User: The target is a DUF3717 domain-containing protein from Burkholderiales, possibly just one domain of it: MADITLTELEAAINYWRSVSPAAGDEMKLCREASALSRPYALMIVEHASSVSLTALDDAARSAWEAYQRHRG

The starting binder is an antibody Fv: VH: QVQLVQSGAEVKKPGASVKVSCKASGYIPDFSTINWMRQAPGQGLEWMGWILLGNGKTTYADKFQGRVTFTLDTSISTAYMELSRLRSDDTAVYYCARGDVIQFQGGFVADIWGQGTLVTVSS VL: DVVMTQSPLSLPVTLGQPASISCRSSQSLLDSYGRTLLHWYLQKPGQSPQLLIYLVSNRFSGVPDRFSGSGSGTDFTLKISRVEAEDVGVYYCMQDLNLRWTFGQGTKLEIK

Backbone model:
């Protein structure tokens, strides 16, 4: 299982924001961006250098894997 | 639109405690923090610490460690700051603010602020 | 704690002229992820502070492009290319290294 760095997780979040931009209350993220935001924020709070794919919840893992498939 | 609405002004005597509330008017993700700042009359901003909404983890500025406590009541979307053993130099406007990391790419910044709560400590 | 030092503390400016505010930190604001954690806030008279610039140079939503931020390491600058009446208030730099915030003392911008 590959570890995911902060900048890689950020890239995934920004991808999902670009394909499903927030609307209304401008801070509401789409489902995929929201799911990835939790491990992103917790990584910063805990001073972690990476997070493993197995540590992601199902929604975050699905969003990450879909992003990776998009990139090839 | 999300707003943070704080409790009203308080007048306290030295040695007392004060508890300021900060209620969210909309959804705030559990990976956000609520930060507390104060501003004495005519002075700058001073950070007091934060509480993480998802698990209640707290960090306190060293100056306030042992005197300040942050709590959450998630059932009413409200964060609290309690400051004990008040002194006259605790007279200030107290602010809560949401710390949000996602829009700001690794920086936790205060993007939404409460209106402030004046706490006056006088004999 | 990281100490943030602003200069000047008082900044009278003629309308339409540029303004510049300096902020210096007691240590590098570069975090372990490669980000420089320096932000700017504006507190207009009678209002709560509002975010202006994040991560040194990024304008927050709705901030006019006459505002710009720059710097690295320990030395940072906020510039206003042409000051307008609505720009009056107190400007704060803030660092968030290790999620422990400290603010500069504030720079009060006034129209002379």
């Amino acid at each position: 299982m590959a570890d995911i760095t902060l900048t890689e997780l950020e890239a995934a979040i920004n991808y999902w924001r670009s394909v499903s931009p927030a609307a209304g209350d401008e801070m509401k993220l789409c489902r995929e961006a929201s799911a990835l935001s939790r491990p992103y924020a917790l990584m910063i709070v805990e001073h972690a250098s990476s997070v493993s794919l197995t540590a992601l919840d199902d929604a975050a893992r699905s969003a990450w894997e879909a992003y990776q498939r998009h990139r090839g | 639109q999300v707003q943070l609405v704080q409790s009203g002004a308080e007048v306290k005597k030295p040695g007392a405690s004060v508890k300021v509330s900060c209620k969210a008017s909309g959804y705030i993700p559990d990976f956000s923090t609520i930060n507390w700042m104060r501003q004495a009359p005519g002075q700058g901003l001073e950070w007091m610490g934060w509480i993480l909404l998802g698990n209640g983890k707290t960090t306190y500025a060293d100056k306030f460690q042992g005197r300040v406590t942050f709590t959450l009541d998630t059932s009413i979307s409200t964060a609290y700051m309690e400051l004990s053993r008040l002194r006259s130099d605790d007279t200030a406007v107290y602010y809560c603010a949401r710390g949000d990391v996602i829009q700001f790419q690794g920086g936790f910044v205060a993007d939404i602020w409460g209106q402030g709560t004046l706490v006056t400590v006088s004999s | 704690d990281v100490v943030m030092t602003q200069s000047p503390l008082s900044l009278p400016v003629t309308l339409g002229q540029p303004a510049s505010i300096s902020c210096r930190s007691s240590q590098s604001l570069l975090d372990s992820y490669g980000r420089t954690l320096l932000h700017w806030y504006l507190q207009k008279p009678g209002q709560s502070p509002q975010l202006l610039i994040y991560l040194v140079s990024n304008r927050f939503s709705g901030v006019p492009d006459r505002f710009s931020g720059s710097g690295s390491g320990t030395d940072f600058t906020l510039k206003i290319s042409r000051v307008e009446a609505e720009d009056v208030g107190v400007y704060y730099c803030m660092q968030d290294l290790n999620l422990r915030w400290t603010f500069g003392q504030g720079t009060k911008l006034e129209i002379k």

How does it sit on the target?

Expert: It lies against a mostly helical surface. Everything said here about structures and binding outcomes is computed, not measured. Binder residues carry H: or L: for the heavy or light chain, numbered sequentially along each, and target residues have no prefix.

In CDR-H1, H:D30 forms a salt bridge with R38, and H:F31 rests against S37, R38 and A41. CDR-H3 covers Y40, A41 and I44 with H:V101 and H:F108, while the H:G106 backbone hydrogen-bonds to Y40. In CDR-L1, L:Y33 contacts L6, I44 and A48, and L:R35 pairs with E10. CDR-L3 sets L:N98 against H47 and L:L99 against I44 and V45.

User: What does H:Q103N do?

Expert: It is expected to reduce affinity. The CDR-H3 glutamine only grazes R17, yet with asparagine, one methylene shorter, the complex cannot be modelled confidently. So faint a contact does not explain the loss.

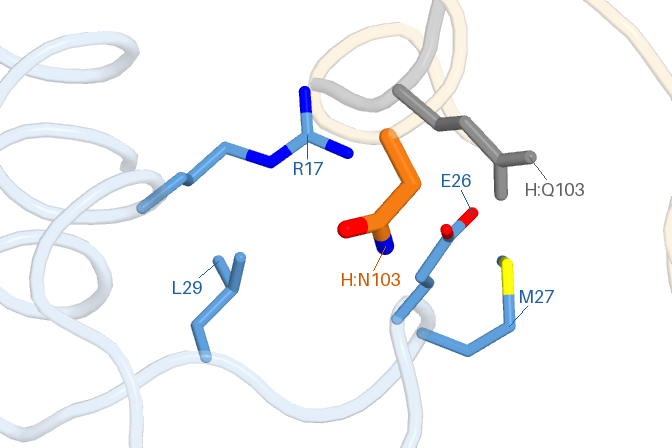
H:Q103N near R17, E26, M27 and L29, with the old side chain gray, the new one orange and target residues blue. Each close-up shows one of several predicted models, with close polar atoms joined by dashes; only those that persist from model to model count as bonds in the text.

User: How about L:Y33D?

Expert: The predicted effect is negative. Tyrosine lies against L6, I44 and A48 and hydrogen-bonds to the backbone of M43 and A48, whereas the aspartate candidate has no reliable placement. A short, charged side chain probably cannot replace a ring on this nonpolar patch.

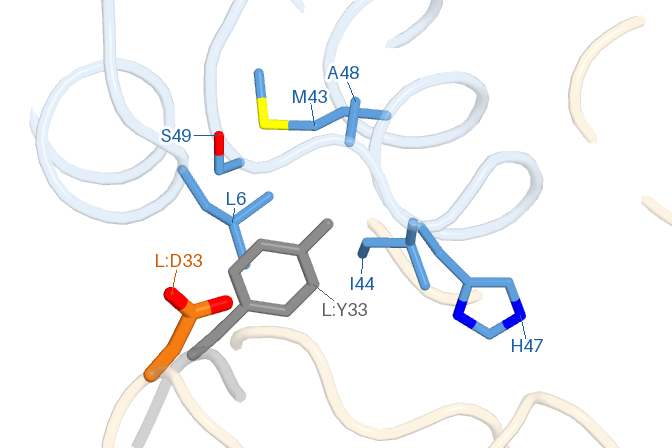
L:Y33D laid onto the earlier design's pose, beside L6, M43, I44 and A48.

User: And H:F31Y?

Expert: This mutation is predicted to be damaging. Phenylalanine fits against S37, R38 and A41, and adding a hydroxyl leaves the binding mode uncertain. The site may lack the room or the hydrogen-bond partner for that group.

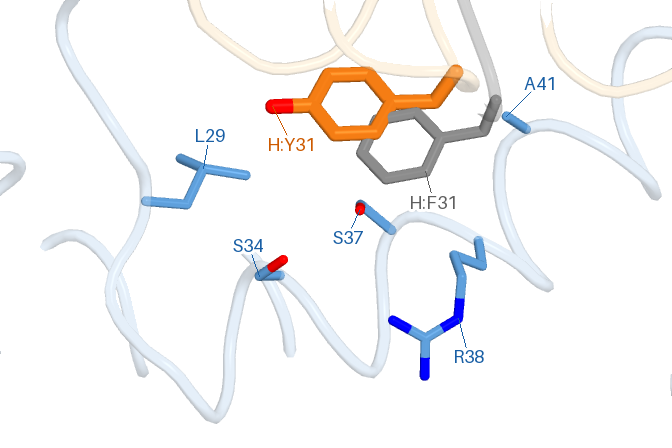
H:F31Y among L29, S34, S37, R38 and A41.

User: What happens with H:L52V, in CDR-H2?

Expert: Valine is expected to reduce affinity. Leucine just reaches L42 and V45, and no dependable arrangement emerges once it is replaced. A shorter side chain plausibly falls out of range of these hydrophobic residues.

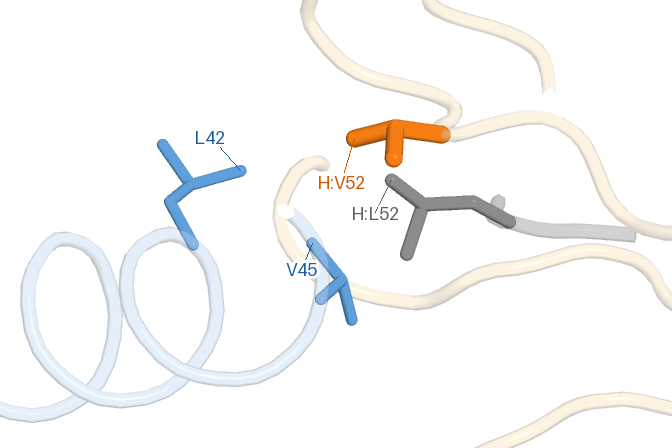
H:L52V with L42 and V45.

User: How does L:Y33T fare?

Expert: It is predicted to be damaging. The candidate cannot be placed with confidence, so nothing visibly replaces tyrosine's packing and backbone hydrogen bonds. Threonine is neutral and has its own hydroxyl, which suggests that the shortcoming it shares with aspartate is too little reach and ring surface.

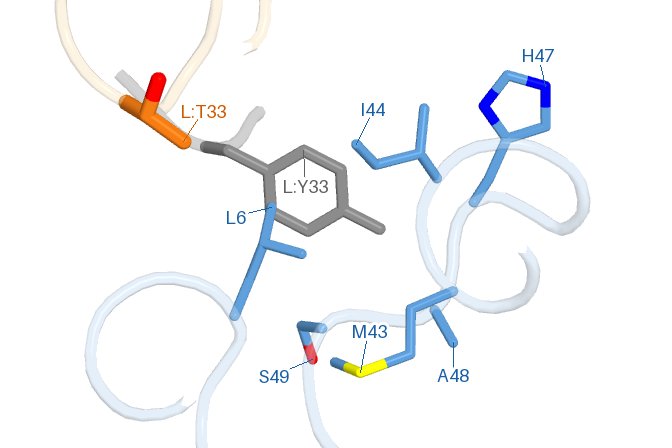
L:Y33T near L6, M43, I44 and A48.

User: What about H:Q103G?

Expert: Glycine is predicted to be tolerated, without an advantage, so the start remains the incumbent. The marginal contact with R17 becomes marginal contact with N14 and R17, and L:Y33 loses its hydrogen bond to M43. The glutamine side chain seems dispensable, so lost length alone cannot account for the asparagine result.

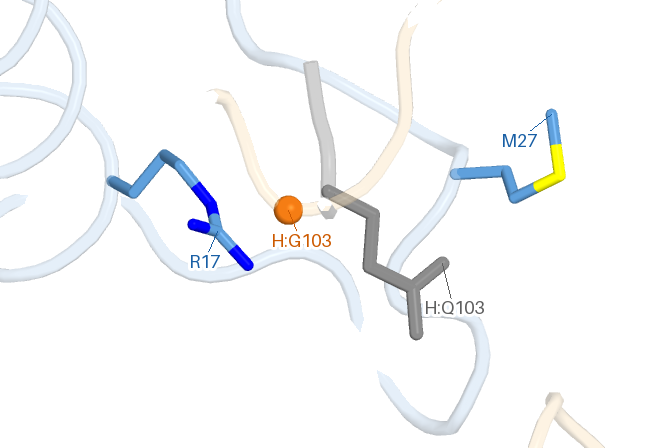
H:Q103G beside R17 and M27.

User: What is the outcome for H:F31N?

Expert: Its predicted effect is negative. A small polar amide replaces the ring that meets S37, R38 and A41, and the binder's position becomes unclear. Asparagine likely offers too little nonpolar surface to lie along this helix.

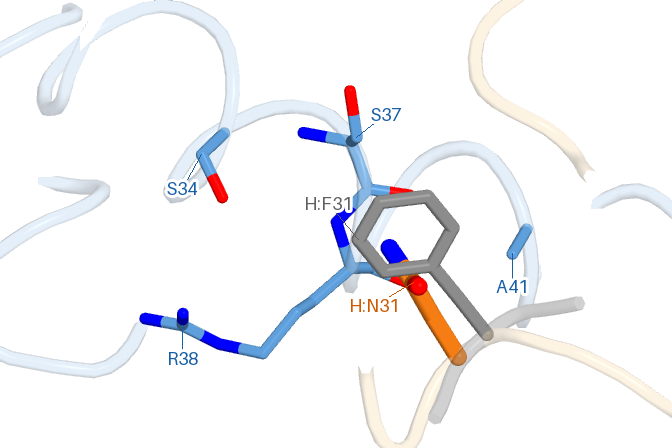
H:F31N with S34, S37, R38 and A41.

User: And H:F31I?

Expert: Isoleucine is also expected to reduce affinity. It is hydrophobic, but yields no trustworthy model of the contact with that helix. Taken with tyrosine and asparagine, this suggests that the site prefers a side chain both flat and nonpolar.

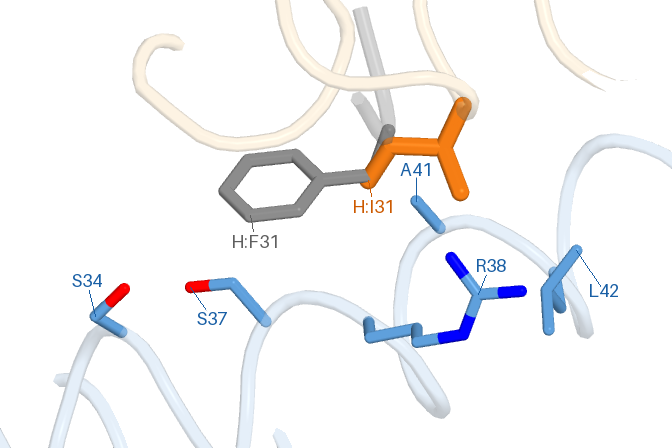
H:F31I near S34, S37, R38, A41 and L42.

User: What does L:R35S do?

Expert: The predicted effect is about neutral, and the incumbent stays. Arginine's salt bridge with E10 disappears, serine makes no lasting contact, and the bond from L:Y33 to M43 is lost too. The ion pair may contribute little overall, as is common when water competes for both charges.

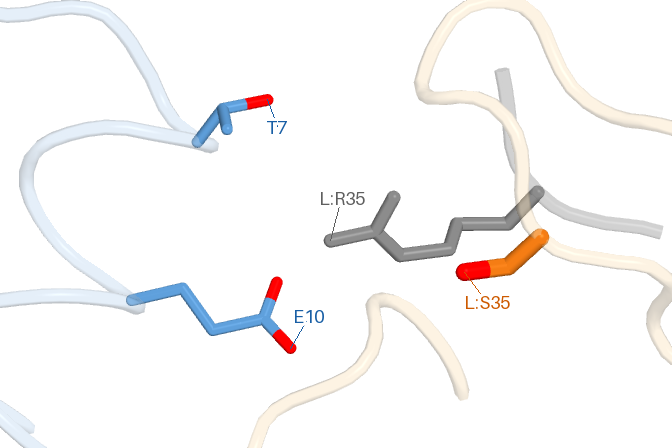
L:R35S beside T7 and E10.

User: How does H:L52Y compare?

Expert: It is expected to enhance affinity, and this candidate becomes the incumbent. Where leucine only brushes L42 and V45, tyrosine settles against A41, L42 and V45. The larger side chain probably fills space that leucine and valine leave open.

The surroundings shift as well. H:F31 gains L29 while losing A41, and H:N55 forms a hydrogen bond to E46. Meanwhile Y40 loses its packing with H:V101 and its hydrogen bond with H:G106.

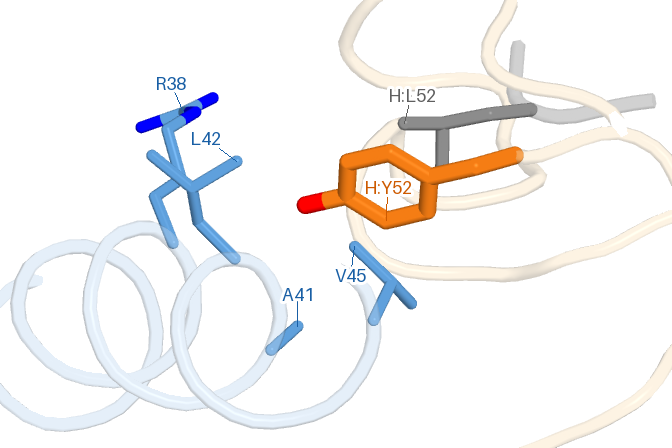
H:L52Y with R38, A41, L42 and V45.

User: With that tyrosine carried forward, what about H:D30Y?

Expert: That is predicted to be damaging. Aspartate both lies against R38 and forms a salt bridge with it. Tyrosine keeps the packing but substitutes a neutral hydrogen bond, and H:Y52 loses its contact with L42. The negative charge appears to matter opposite this arginine.

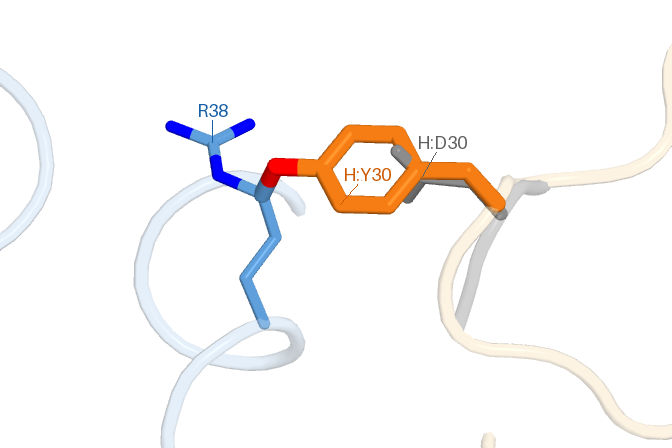
H:D30Y next to R38.

User: And H:Y52F?

Expert: Affinity is expected to stay about the same, so the incumbent keeps tyrosine. Phenylalanine covers the same A41, L42 and V45, which implies that the ring does the work and the hydroxyl adds little.

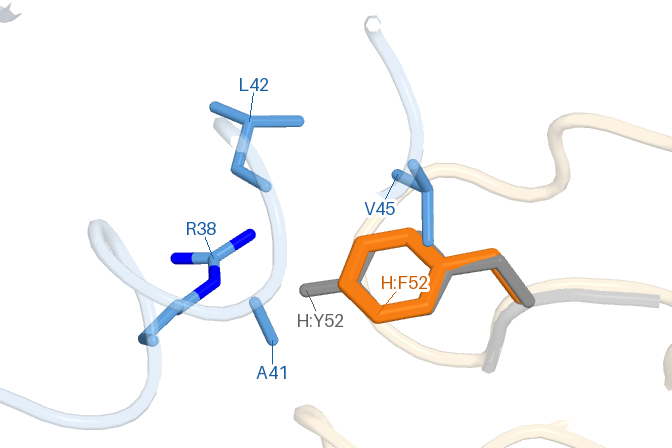
H:Y52F near R38, A41, L42 and V45.

User: What happens with H:S32D, in CDR-H1?

Expert: The predicted effect is positive, and the mutation joins H:L52Y in the incumbent. Neither serine nor aspartate holds a steady contact with the target. Elsewhere, the H:G106 backbone regains its hydrogen bond to Y40, while H:N55 loses its bond to E46. An effect on loop shape or electrostatics is possible, but the contacts do not settle the cause.

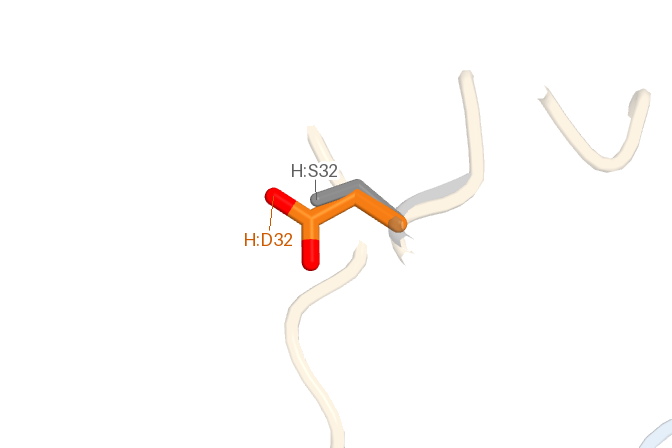
H:S32D, with no target residue close enough to be drawn.

User: How does H:V101G fare?

Expert: It is expected to reduce affinity. In the incumbent, this CDR-H3 valine lightly touches Y40, A41 and I44. Glycine only skims Y40, and neighbouring H:I102 loses its packing against I13. Valine's branched side chain may brace the loop, which glycine would leave more flexible.

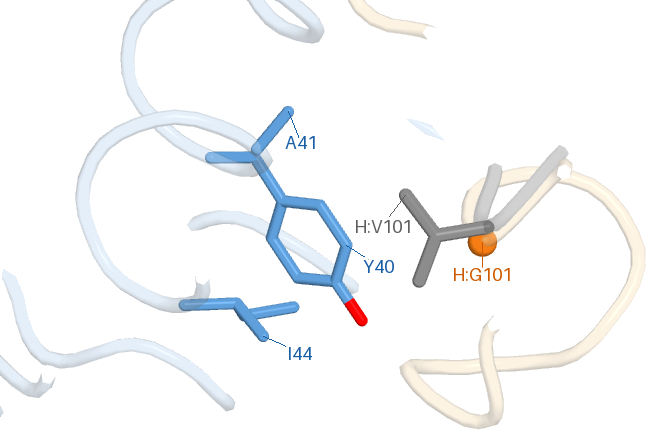
H:V101G with Y40, A41 and I44.

User: What about H:D30W?

Expert: Tryptophan is predicted to be severely damaging. It rests against R38, but the salt bridge is gone, with no hydrogen bond like tyrosine's in its place. Both results suggest that aromatic packing is a poor substitute for charge pairing here.

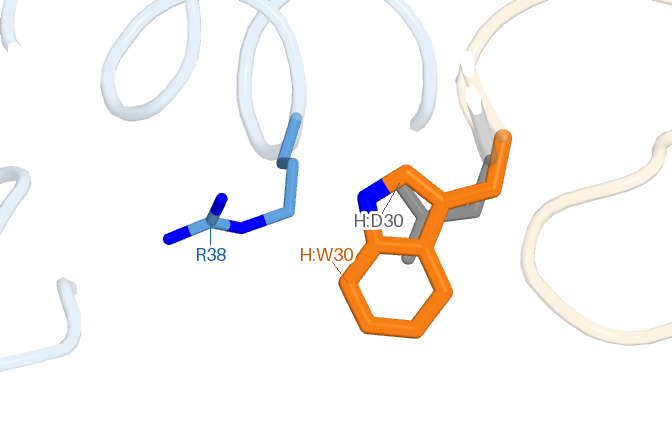
H:D30W next to R38.

User: And H:V109I, in CDR-H3?

Expert: This candidate is predicted to be advantageous and becomes the incumbent. Neither valine nor isoleucine consistently touches the target, but contacts appear elsewhere: H:D30 packs against R38, H:Q105 hydrogen-bonds to N14, and L:Y33 meets T7. The extra carbon may adjust packing within the binder and so change how its loops are presented.

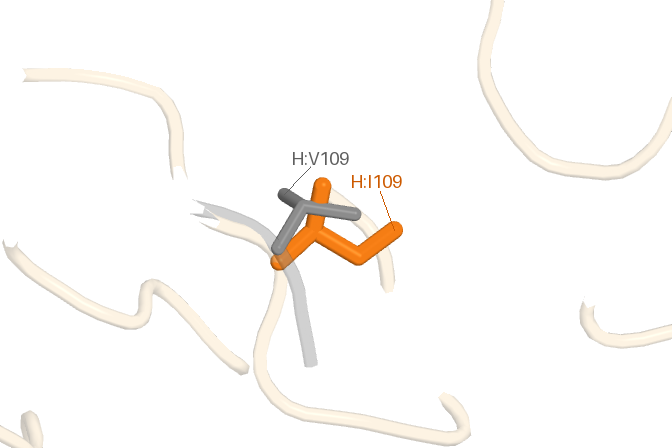
H:V109I, with no target residue near enough to show.

User: Which design is best overall?

Expert: The one carrying H:L52Y, H:S32D and H:V109I, which together are expected to enhance affinity greatly over the start. Its interface is predicted with confidence.

Its sequence is: VH: QVQLVQSGAEVKKPGASVKVSCKASGYIPDFDTINWMRQAPGQGLEWMGWIYLGNGKTTYADKFQGRVTFTLDTSISTAYMELSRLRSDDTAVYYCARGDVIQFQGGFIADIWGQGTLVTVSS VL: DVVMTQSPLSLPVTLGQPASISCRSSQSLLDSYGRTLLHWYLQKPGQSPQLLIYLVSNRFSGVPDRFSGSGSGTDFTLKISRVEAEDVGVYYCMQDLNLRWTFGQGTKLEIK

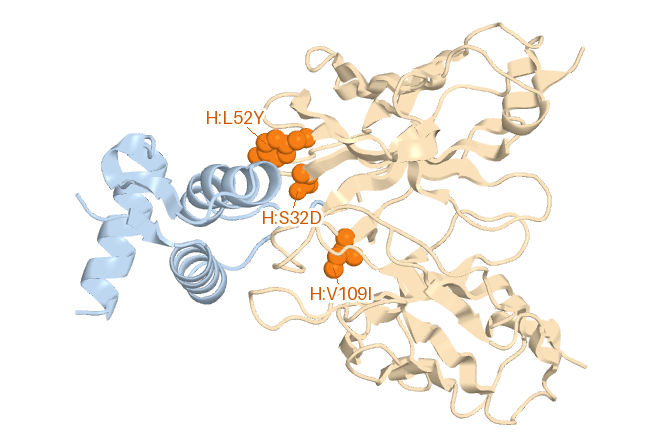
The whole final complex, with the target pale blue, the binder pale orange and side chains that differ from the start as orange spheres.

User: What does this target want from a binder?

Expert: The predictions favor nonpolar coverage of the helix that bears S37 through V45. In the final model, H:F31 lies against L29, S34, S37 and R38, and H:Y52 covers A41, L42 and V45. Phenylalanine is preferred at H:31, while either tyrosine or phenylalanine serves at H:52. The predictions also favor a negative charge at H:30 facing R38, valine at H:101 beside Y40, and tyrosine at L:33, now against L6 and T7.

H:W50, H:F108 and L:L99 gather around V45, H:I102 reaches residues including I13 and Y40, H:Y27 meets E26 and K28, and H:K57 pairs with E46, though no candidate tests these positions. Away from direct contact, aspartate at H:32 and isoleucine at H:109 are favored, apparently for indirect reasons.

The predictions argue against bulky aromatics at H:30, small polar residues at L:33, valine at H:52, glycine at H:101, and even conservative replacement of H:F31. There is more latitude at L:35, where serine is predicted to be tolerated, and at H:103, where glycine is but asparagine is not.